Student: The target is LolA, an outer membrane lipoprotein carrier protein from Flavobacterium: MKHFYFLLLLFSVNSFSMESFQSFILTNSGSKIAIKTNFFRIDYIEKTVFYKLENSEIEKKISFKDFDYVLIGKNKFKTFKLNNSKEINGYFVLSESASKLLILSSTSSDDEESSLVNYIFYIIDLNGNILESLRFDNLKKPKSVSVRGDIFSKIQFYFKDCNLLMDRISSYDNTSFENSNLDILEFFNSPVYIECLK

The starting binder is a nanobody: QVQLQESGGGLVQPGGSLRLSCAASGFTLSDYSMYWVRQAPGEGREWVSVILPWSGSTYYADSVKGRFTIARDNVKNTLYLLMDSLKSDDTAVYYCAAQKLSDKFNFNAYHWGQGTQVTVSS

In silico complex, binder last:
Amino acid sequence: MKHFYFLLLLFSVNSFSMESFQSFILTNSGSKIAIKTNFFRIDYIEKTVFYKLENSEIEKKISFKDFDYVLIGKNKFKTFKLNNSKEINGYFVLSESASKLLILSSTSSDDEESSLVNYIFYIIDLNGNILESLRFDNLKKPKSVSVRGDIFSKIQFYFKDCNLLMDRISSYDNTSFENSNLDILEFFNSPVYIECLK
Amino acid sequence: QVQLQESGGGLVQPGGSLRLSCAASGFTLSDYSMYWVRQAPGEGREWVSVILPWSGSTYYADSVKGRFTIARDNVKNTLYLLMDSLKSDDTAVYYCAAQKLSDKFNFNAYHWGQGTQVTVSS
């Protein structure tokens, strides 16, 4: 007698849907911890995320080494060891394809009254190797238009097969941001960002 | 304090129209990503539309594109959702939500209103 293994081919789209608001921590064991959408704090020095359980006001913490990613509304925070570094760090995931991720980090200026923030986009492969590093800041400068153009052009090059991302870049109106890079932050702080289809 | 108050919900027939309002206080509405989010009975929250803070660029979920229009009035500090060609599937509680784009990229609770009920009855 032939035993028929019924393999349910679940097309698991491992993405947060552009249409859903979900908030959870995915642990390394695959467990989901439901968390509040109105509380989330990252400590990059201690490499720790602070959260509250959905039904509790008690602040809890989890180390970067103990989770795969955090989803909070339209934002995804994931940990990587870039370029085979021994150090694990956390990054916001802005776009994700079958072979590449676009991730973001930021740092404020040291201990000044300055409001300077430095941003780095990384384009990485699935192994955490850096393919591109794209730097900008929040200051208005005469060079901001060329920096902005360079960043979007490189994203278009690496993600050219992601129609959703390409269409959103081509339709984005940023004419009000002369000499500013803030349009880059605005563009990625929206539900335009979704996981690309293969 | 960030406060959001929705109004304008109600009962409407299929093919009808409604305008939802979200009065914002304690912040400048145009500095925030402003969302409409809905929740049908027994379902999770589903985003509907967003208007970006500085550019005013708008985006829509596929289920409402071409039928709904998000708008803001910066003088009145009020967000709107103009809903046309309503269907029974649009029946939900509609929430206004705000998320500030931080230039330090510090993270980012969502601020929510109380919701307003929209019922499309055939």

Numbering is sequential along each chain. Where do the two meet?

Tutor: The binder's framework lies against target Glu19 and Phe21. CDR2 gathers around Glu186 on a target helix, while CDR3 reaches strand residues including Phe40, Asn75 and Phe92. All structures and binding effects here are model predictions, and experiments might show otherwise. Each step modifies the best design so far, called the template.

Student: What happens with Y35S, F105H and Y110Q?

Tutor: The variant ranks far lower. In the template, binder Tyr35 and Tyr110 both rest on target Phe21, while binder Phe105 has no steady partner. Losing the rings around Phe21 may be costly, but the variant has no reliable pose, and the substitutions cannot be judged separately.

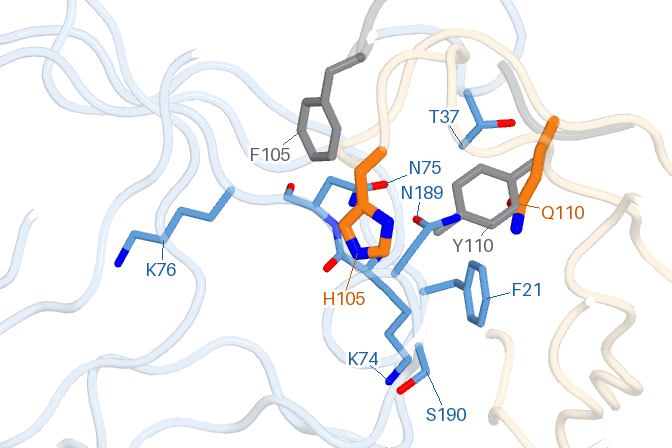
Y110Q and F105H are overlaid on the template's pose near target Phe21, Asn75 and Asn189, with old side chains gray, new ones orange and target residues blue. In every panel, a dashed line is a polar contact in that particular model; the discussion ignores those that don't recur across predictions.

Student: And S33N, W54S and Q99S?

Tutor: Computed binding goes down sharply. Binder Trp54 in CDR2 covers target Phe177, Leu182 and Glu186, and Gln99 in CDR3 hydrogen-bonds to target Asn75. Serines are probably too short for either job, though the variant's placement is too uncertain to check.

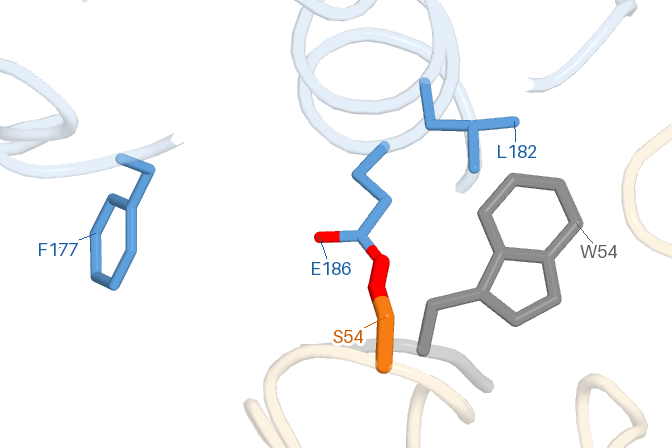
W54S is shown with target Phe177, Leu182 and Glu186.

Student: How about S33D, Q99L and Y110F?

Tutor: That set is far inferior by the score, with no dependable pose. Binder Gln99 and Tyr110 both hydrogen-bond to target Asn75, and Tyr110 also bonds to the backbone of target Lys74. Leucine and phenylalanine side chains cannot make these bonds, which may contribute.

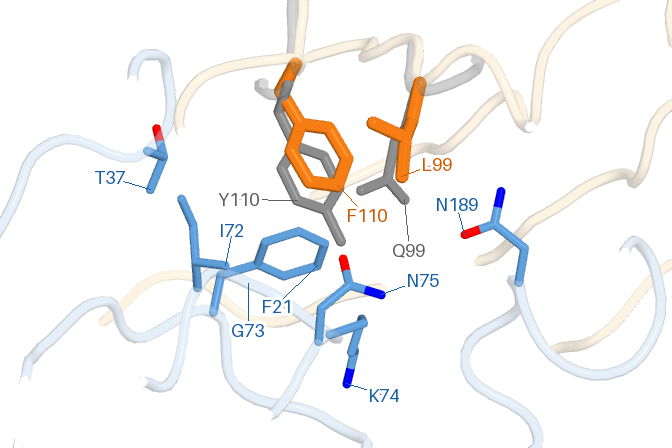
Y110F and Q99L are overlaid on the template's pose near target Phe21, Lys74 and Asn75.

Student: What does Y110R do alone?

Tutor: It is predicted to be severely damaging. Besides its hydrogen bonds, this CDR3 tyrosine fits against target Phe21, Ile72 and Gly73. A flexible, charged arginine presumably suits that largely nonpolar spot poorly, and the model cannot place the variant with confidence.

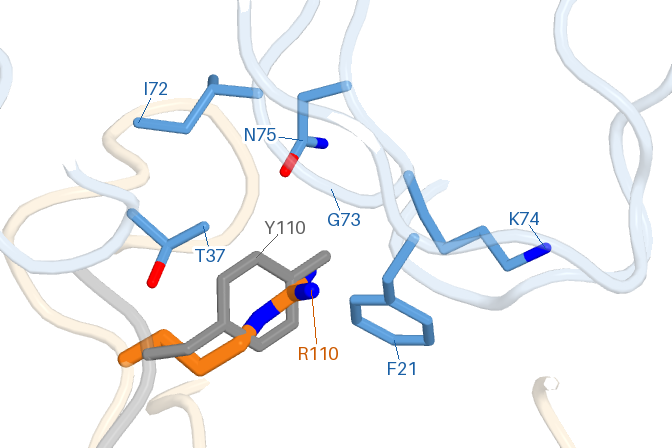
Y110R is overlaid on the template's pose among target Phe21, Ile72 and Asn75.

Student: And S33N alone?

Tutor: It ranks higher and becomes the template. Ser33 in CDR1 only grazes target Asn189, whereas the longer asparagine hydrogen-bonds to its backbone. Binder Phe105 also gains contact with target Leu94 and Asn189. The amide's reach seems useful, which suggests that the earlier set containing S33N suffers from W54S, Q99S or both.

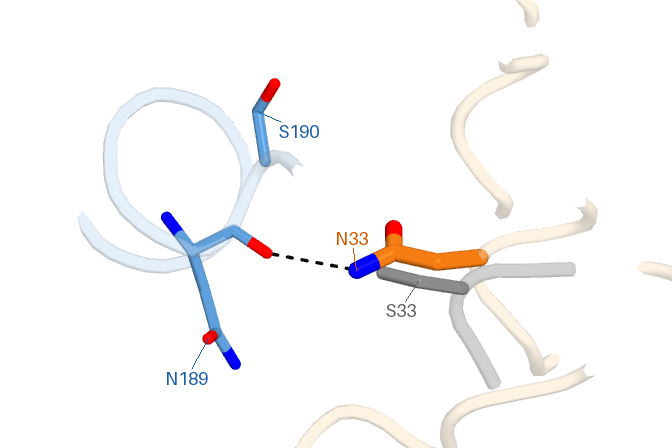
S33N is shown beside target Asn189 and Ser190.

Student: With Asn33 in place, what about Y35N, V50L and P53R?

Tutor: This is expected to be a much weaker binder. In this template, binder Tyr35 and Val50 lie against target Pro191, and binder Pro53 against target Glu186. The substitutions may spoil the fit around Pro191 and loosen CDR2, but no trustworthy pose shows how.

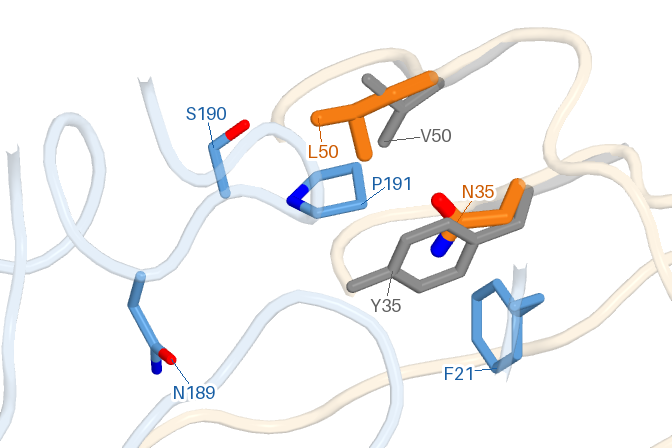
Y35N and V50L are overlaid on the template's pose near target Phe21 and Pro191.

Student: What comes of S55V?

Tutor: Computed binding drops steeply. Ser55 in CDR2 sits against target Tyr172 and Phe177 and hydrogen-bonds to target Glu186 through both side chain and backbone. Valine hardly meets Glu186, and binder Trp47 and Val50 lose their hold on target Pro191. A small hydroxyl appears to suit the carboxylate much better than a branched hydrocarbon does.

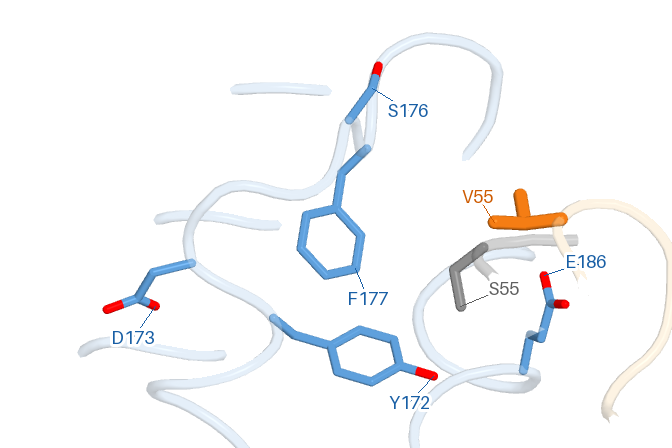
S55V is shown with target Tyr172, Phe177 and Glu186.

Student: And V50I, L52I and S55Q together?

Tutor: They rank far lower and leave the pose unresolved. Binder Leu52 fits against target Tyr172, Glu186 and Ser190, and isoleucine branches at a different point. Glutamine is polar but much longer than Ser55, while Ile50 adds bulk. Crowding in CDR2 is one plausible reading.

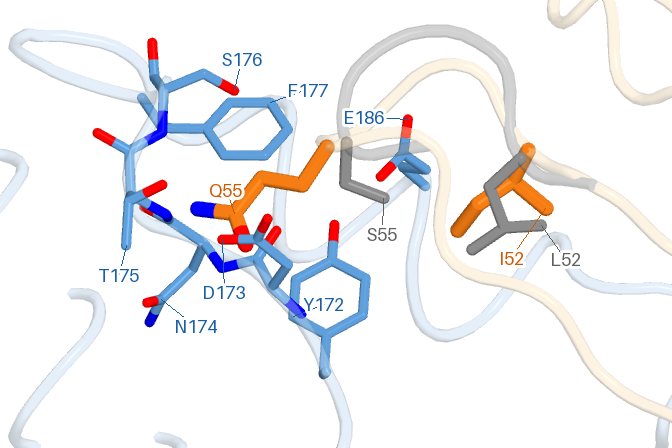
S55Q and L52I are overlaid on the template's pose near target Tyr172, Phe177 and Glu186.

Student: How does L101S fare?

Tutor: It is much inferior by the score. Leu101 in CDR3 leans on target Glu186 and Asn189. Even polar residues offer carbon surfaces for packing, and serine is probably too small to cover them. Its own contacts cannot be read reliably.

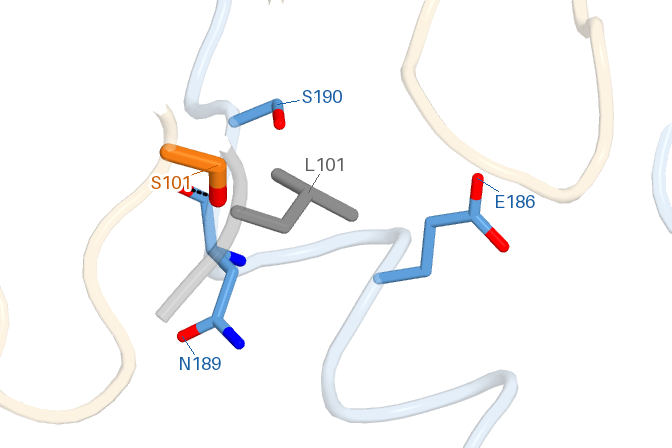
L101S is shown with target Glu186, Asn189 and Ser190.

Student: What about a step combining L52G, K104I and Y110F?

Tutor: Predicted binding falls a long way, and the binder shifts. Gly52 keeps only a faint touch on target Glu186, and Phe110 loses the tyrosine's packing on target Phe21, Thr37 and Ile72. Ile104 finds target Leu185 and Asn189, but binder Trp47 loses its backbone bond to target Glu19. The new contacts apparently cannot compensate.

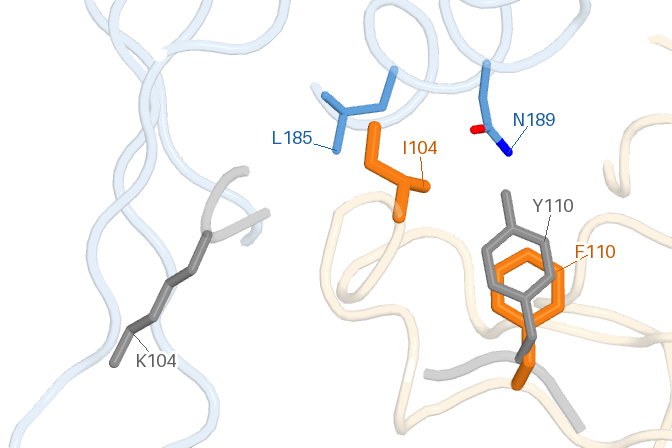
Y110F and K104I are shown with target Leu185 and Asn189, with the old binder overlaid on the new pose.

Student: And W54V with K104I and Y110F?

Tutor: That also ranks far below the template, this time without a credible pose. Valine offers much less surface than binder Trp54 spreads over target Phe177, Leu182 and Glu186. Every set containing Y110F fares badly, but none isolates it.

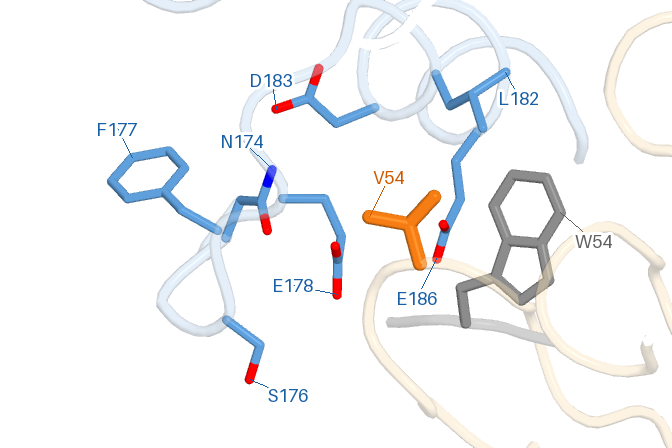
W54V is shown near target Phe177, Leu182 and Glu186.

Student: What does Y110K do?

Tutor: It is expected to give a far weaker binder, whose position is uncertain. Like arginine, lysine puts a charged chain where the binder's ring meets target Phe21, Thr37 and Ile72. Both single substitutions suggest that this spot prefers a neutral aromatic residue.

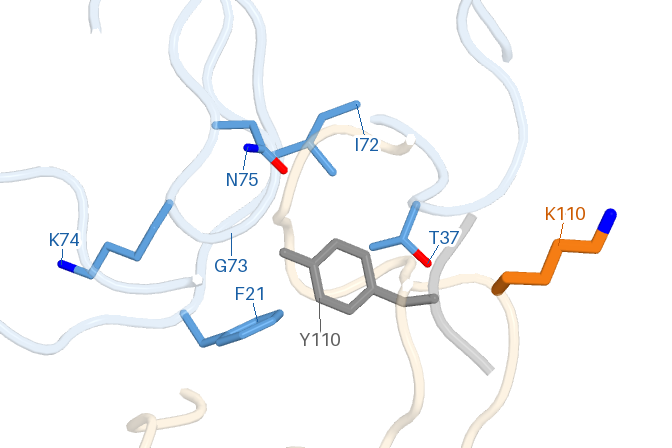
Y110K is overlaid on the template's pose among target Phe21, Thr37 and Ile72.

Student: And Q99T?

Tutor: Computed binding goes down heavily, and no clear pose emerges. Threonine is polar, but probably cannot span the distance from the binder to target Asn75 as glutamine does. A hydrogen-bonding group helps only if it reaches its partner.

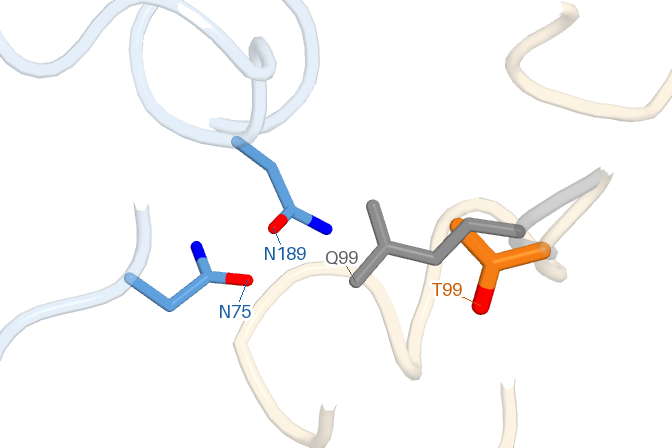
Q99T is overlaid on the template's pose near target Asn75 and Asn189.

Student: How about Y59E?

Tutor: It ranks lower, though less drastically. Tyr59 in CDR2 lies against target Arg168. Glutamate could in principle form a salt bridge there, but it only brushes Arg168 and Pro191. The pose moves, and binder Asp103 loses its backbone hydrogen bond with target Tyr119. The ring's packing seems worth more here than an opposite charge.

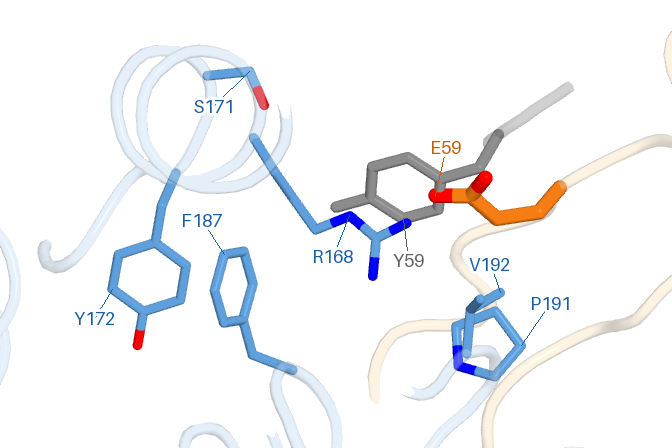
Y59E is shown with target Arg168, Tyr172 and Pro191.

Student: What happens with N33L, L52V and P53R?

Tutor: The combination is predicted to be highly damaging. Leucine lacks the amide that links binder Asn33 to target Asn189, valine shortens the binder's Leu52, and arginine replaces a rigid proline beside target Glu186. Without a reliable pose, any of these could be responsible.

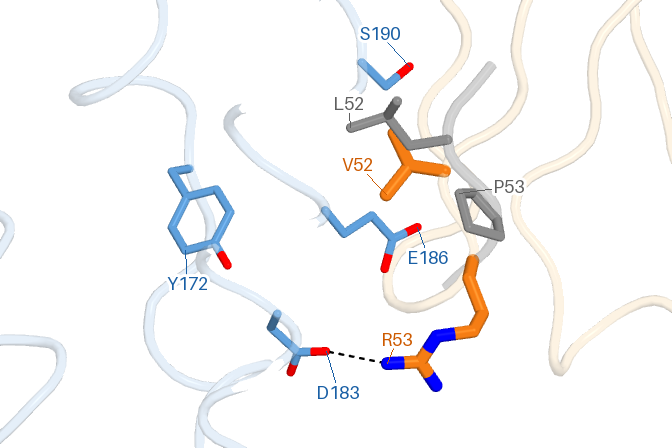
L52V and P53R are shown near target Tyr172, Glu186 and Ser190.

Student: And F107P?

Tutor: It is far inferior by the score. Phe107 in CDR3 occupies a mostly hydrophobic target patch formed by Phe40, Val70, Ile72, Asn75, Phe77 and Phe92. Proline removes the aromatic ring and restricts the backbone, either of which could explain why the model finds no convincing placement.

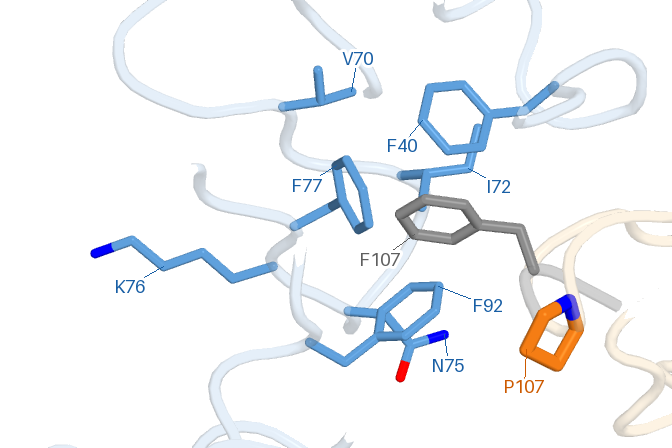
F107P is shown with target Phe40, Ile72, Phe77 and Phe92.

Student: What about N33Q, D103E and N108I?

Tutor: This variant ranks far higher and becomes the template. Binder Gln33 keeps the bond to the backbone of target Asn189 and adds packing on Ser190. In CDR3, Glu103 retains the backbone bond with target Tyr119 and also hydrogen-bonds to Asn138, perhaps thanks to its extra length. Where Asn108 scarcely meets target Asn189, Ile108 settles against target Ile72, Asn75 and Phe92 and pairs its backbone with Phe40.

Ile108 thus takes over part of the patch that held binder Phe107, which now lies along target Phe39, Phe40 and Arg41. Some contacts disappear, including binder Trp54 on target Leu182. A better-seated CDR3 is a plausible explanation, but no single substitution can take the credit.

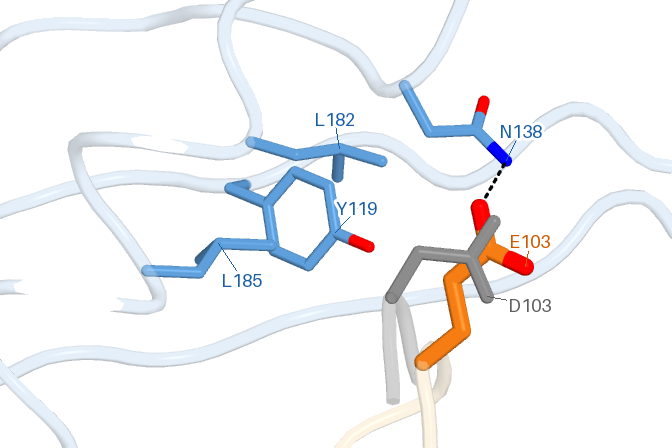
D103E is shown with target Tyr119, Asn138, Leu182 and Leu185.

Student: Which design is best overall?

Tutor: The one carrying S33Q, D103E and N108I relative to the start. It is expected to be a much stronger binder, and its interface is modelled with confidence: QVQLQESGGGLVQPGGSLRLSCAASGFTLSDYQMYWVRQAPGEGREWVSVILPWSGSTYYADSVKGRFTIARDNVKNTLYLLMDSLKSDDTAVYYCAAQKLSEKFNFIAYHWGQGTQVTVSS

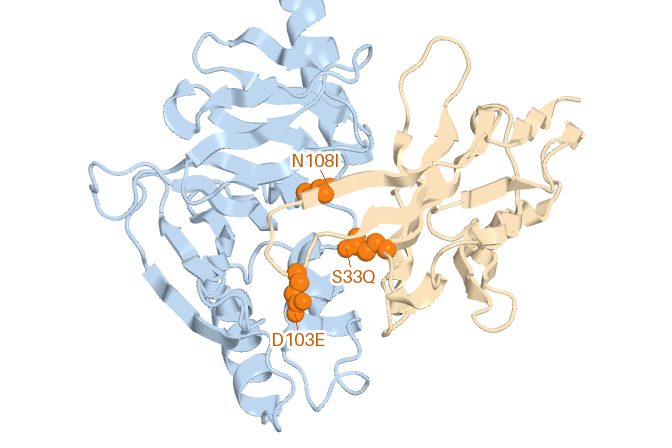
The whole final complex is shown with the target pale blue, the binder pale orange and side chains that differ from the start as orange spheres.

Student: So what does this target want from a binder?

Tutor: In CDR3, the predictions favor Tyr110 against target Phe21 and Ile72, a long polar Gln99, and bulky nonpolar side chains at 101 and 107. Single substitutions support each of these. Ile108 on the target's hydrophobic patch and Glu103 beside target Asn138 are favored as a group with Gln33. At binder position 33, either amide reaches the backbone of target Asn189.

In CDR2, they favor a small hydroxyl at 55 for target Glu186 and a tyrosine at 59 for target Arg168. Keeping binder Leu52 and Trp54 looks sensible, though that evidence comes from combined substitutions. Framework Arg45 and Trp47 make backbone bonds to target Phe21 and Glu19, but no step varies them.

The predictions disfavor a positive charge at binder position 110, proline at 107, valine at 55, glutamate at 59, and the shorter threonine at 99 or serine at 101. Reach and shape appear to count as much here as matching polarity or charge.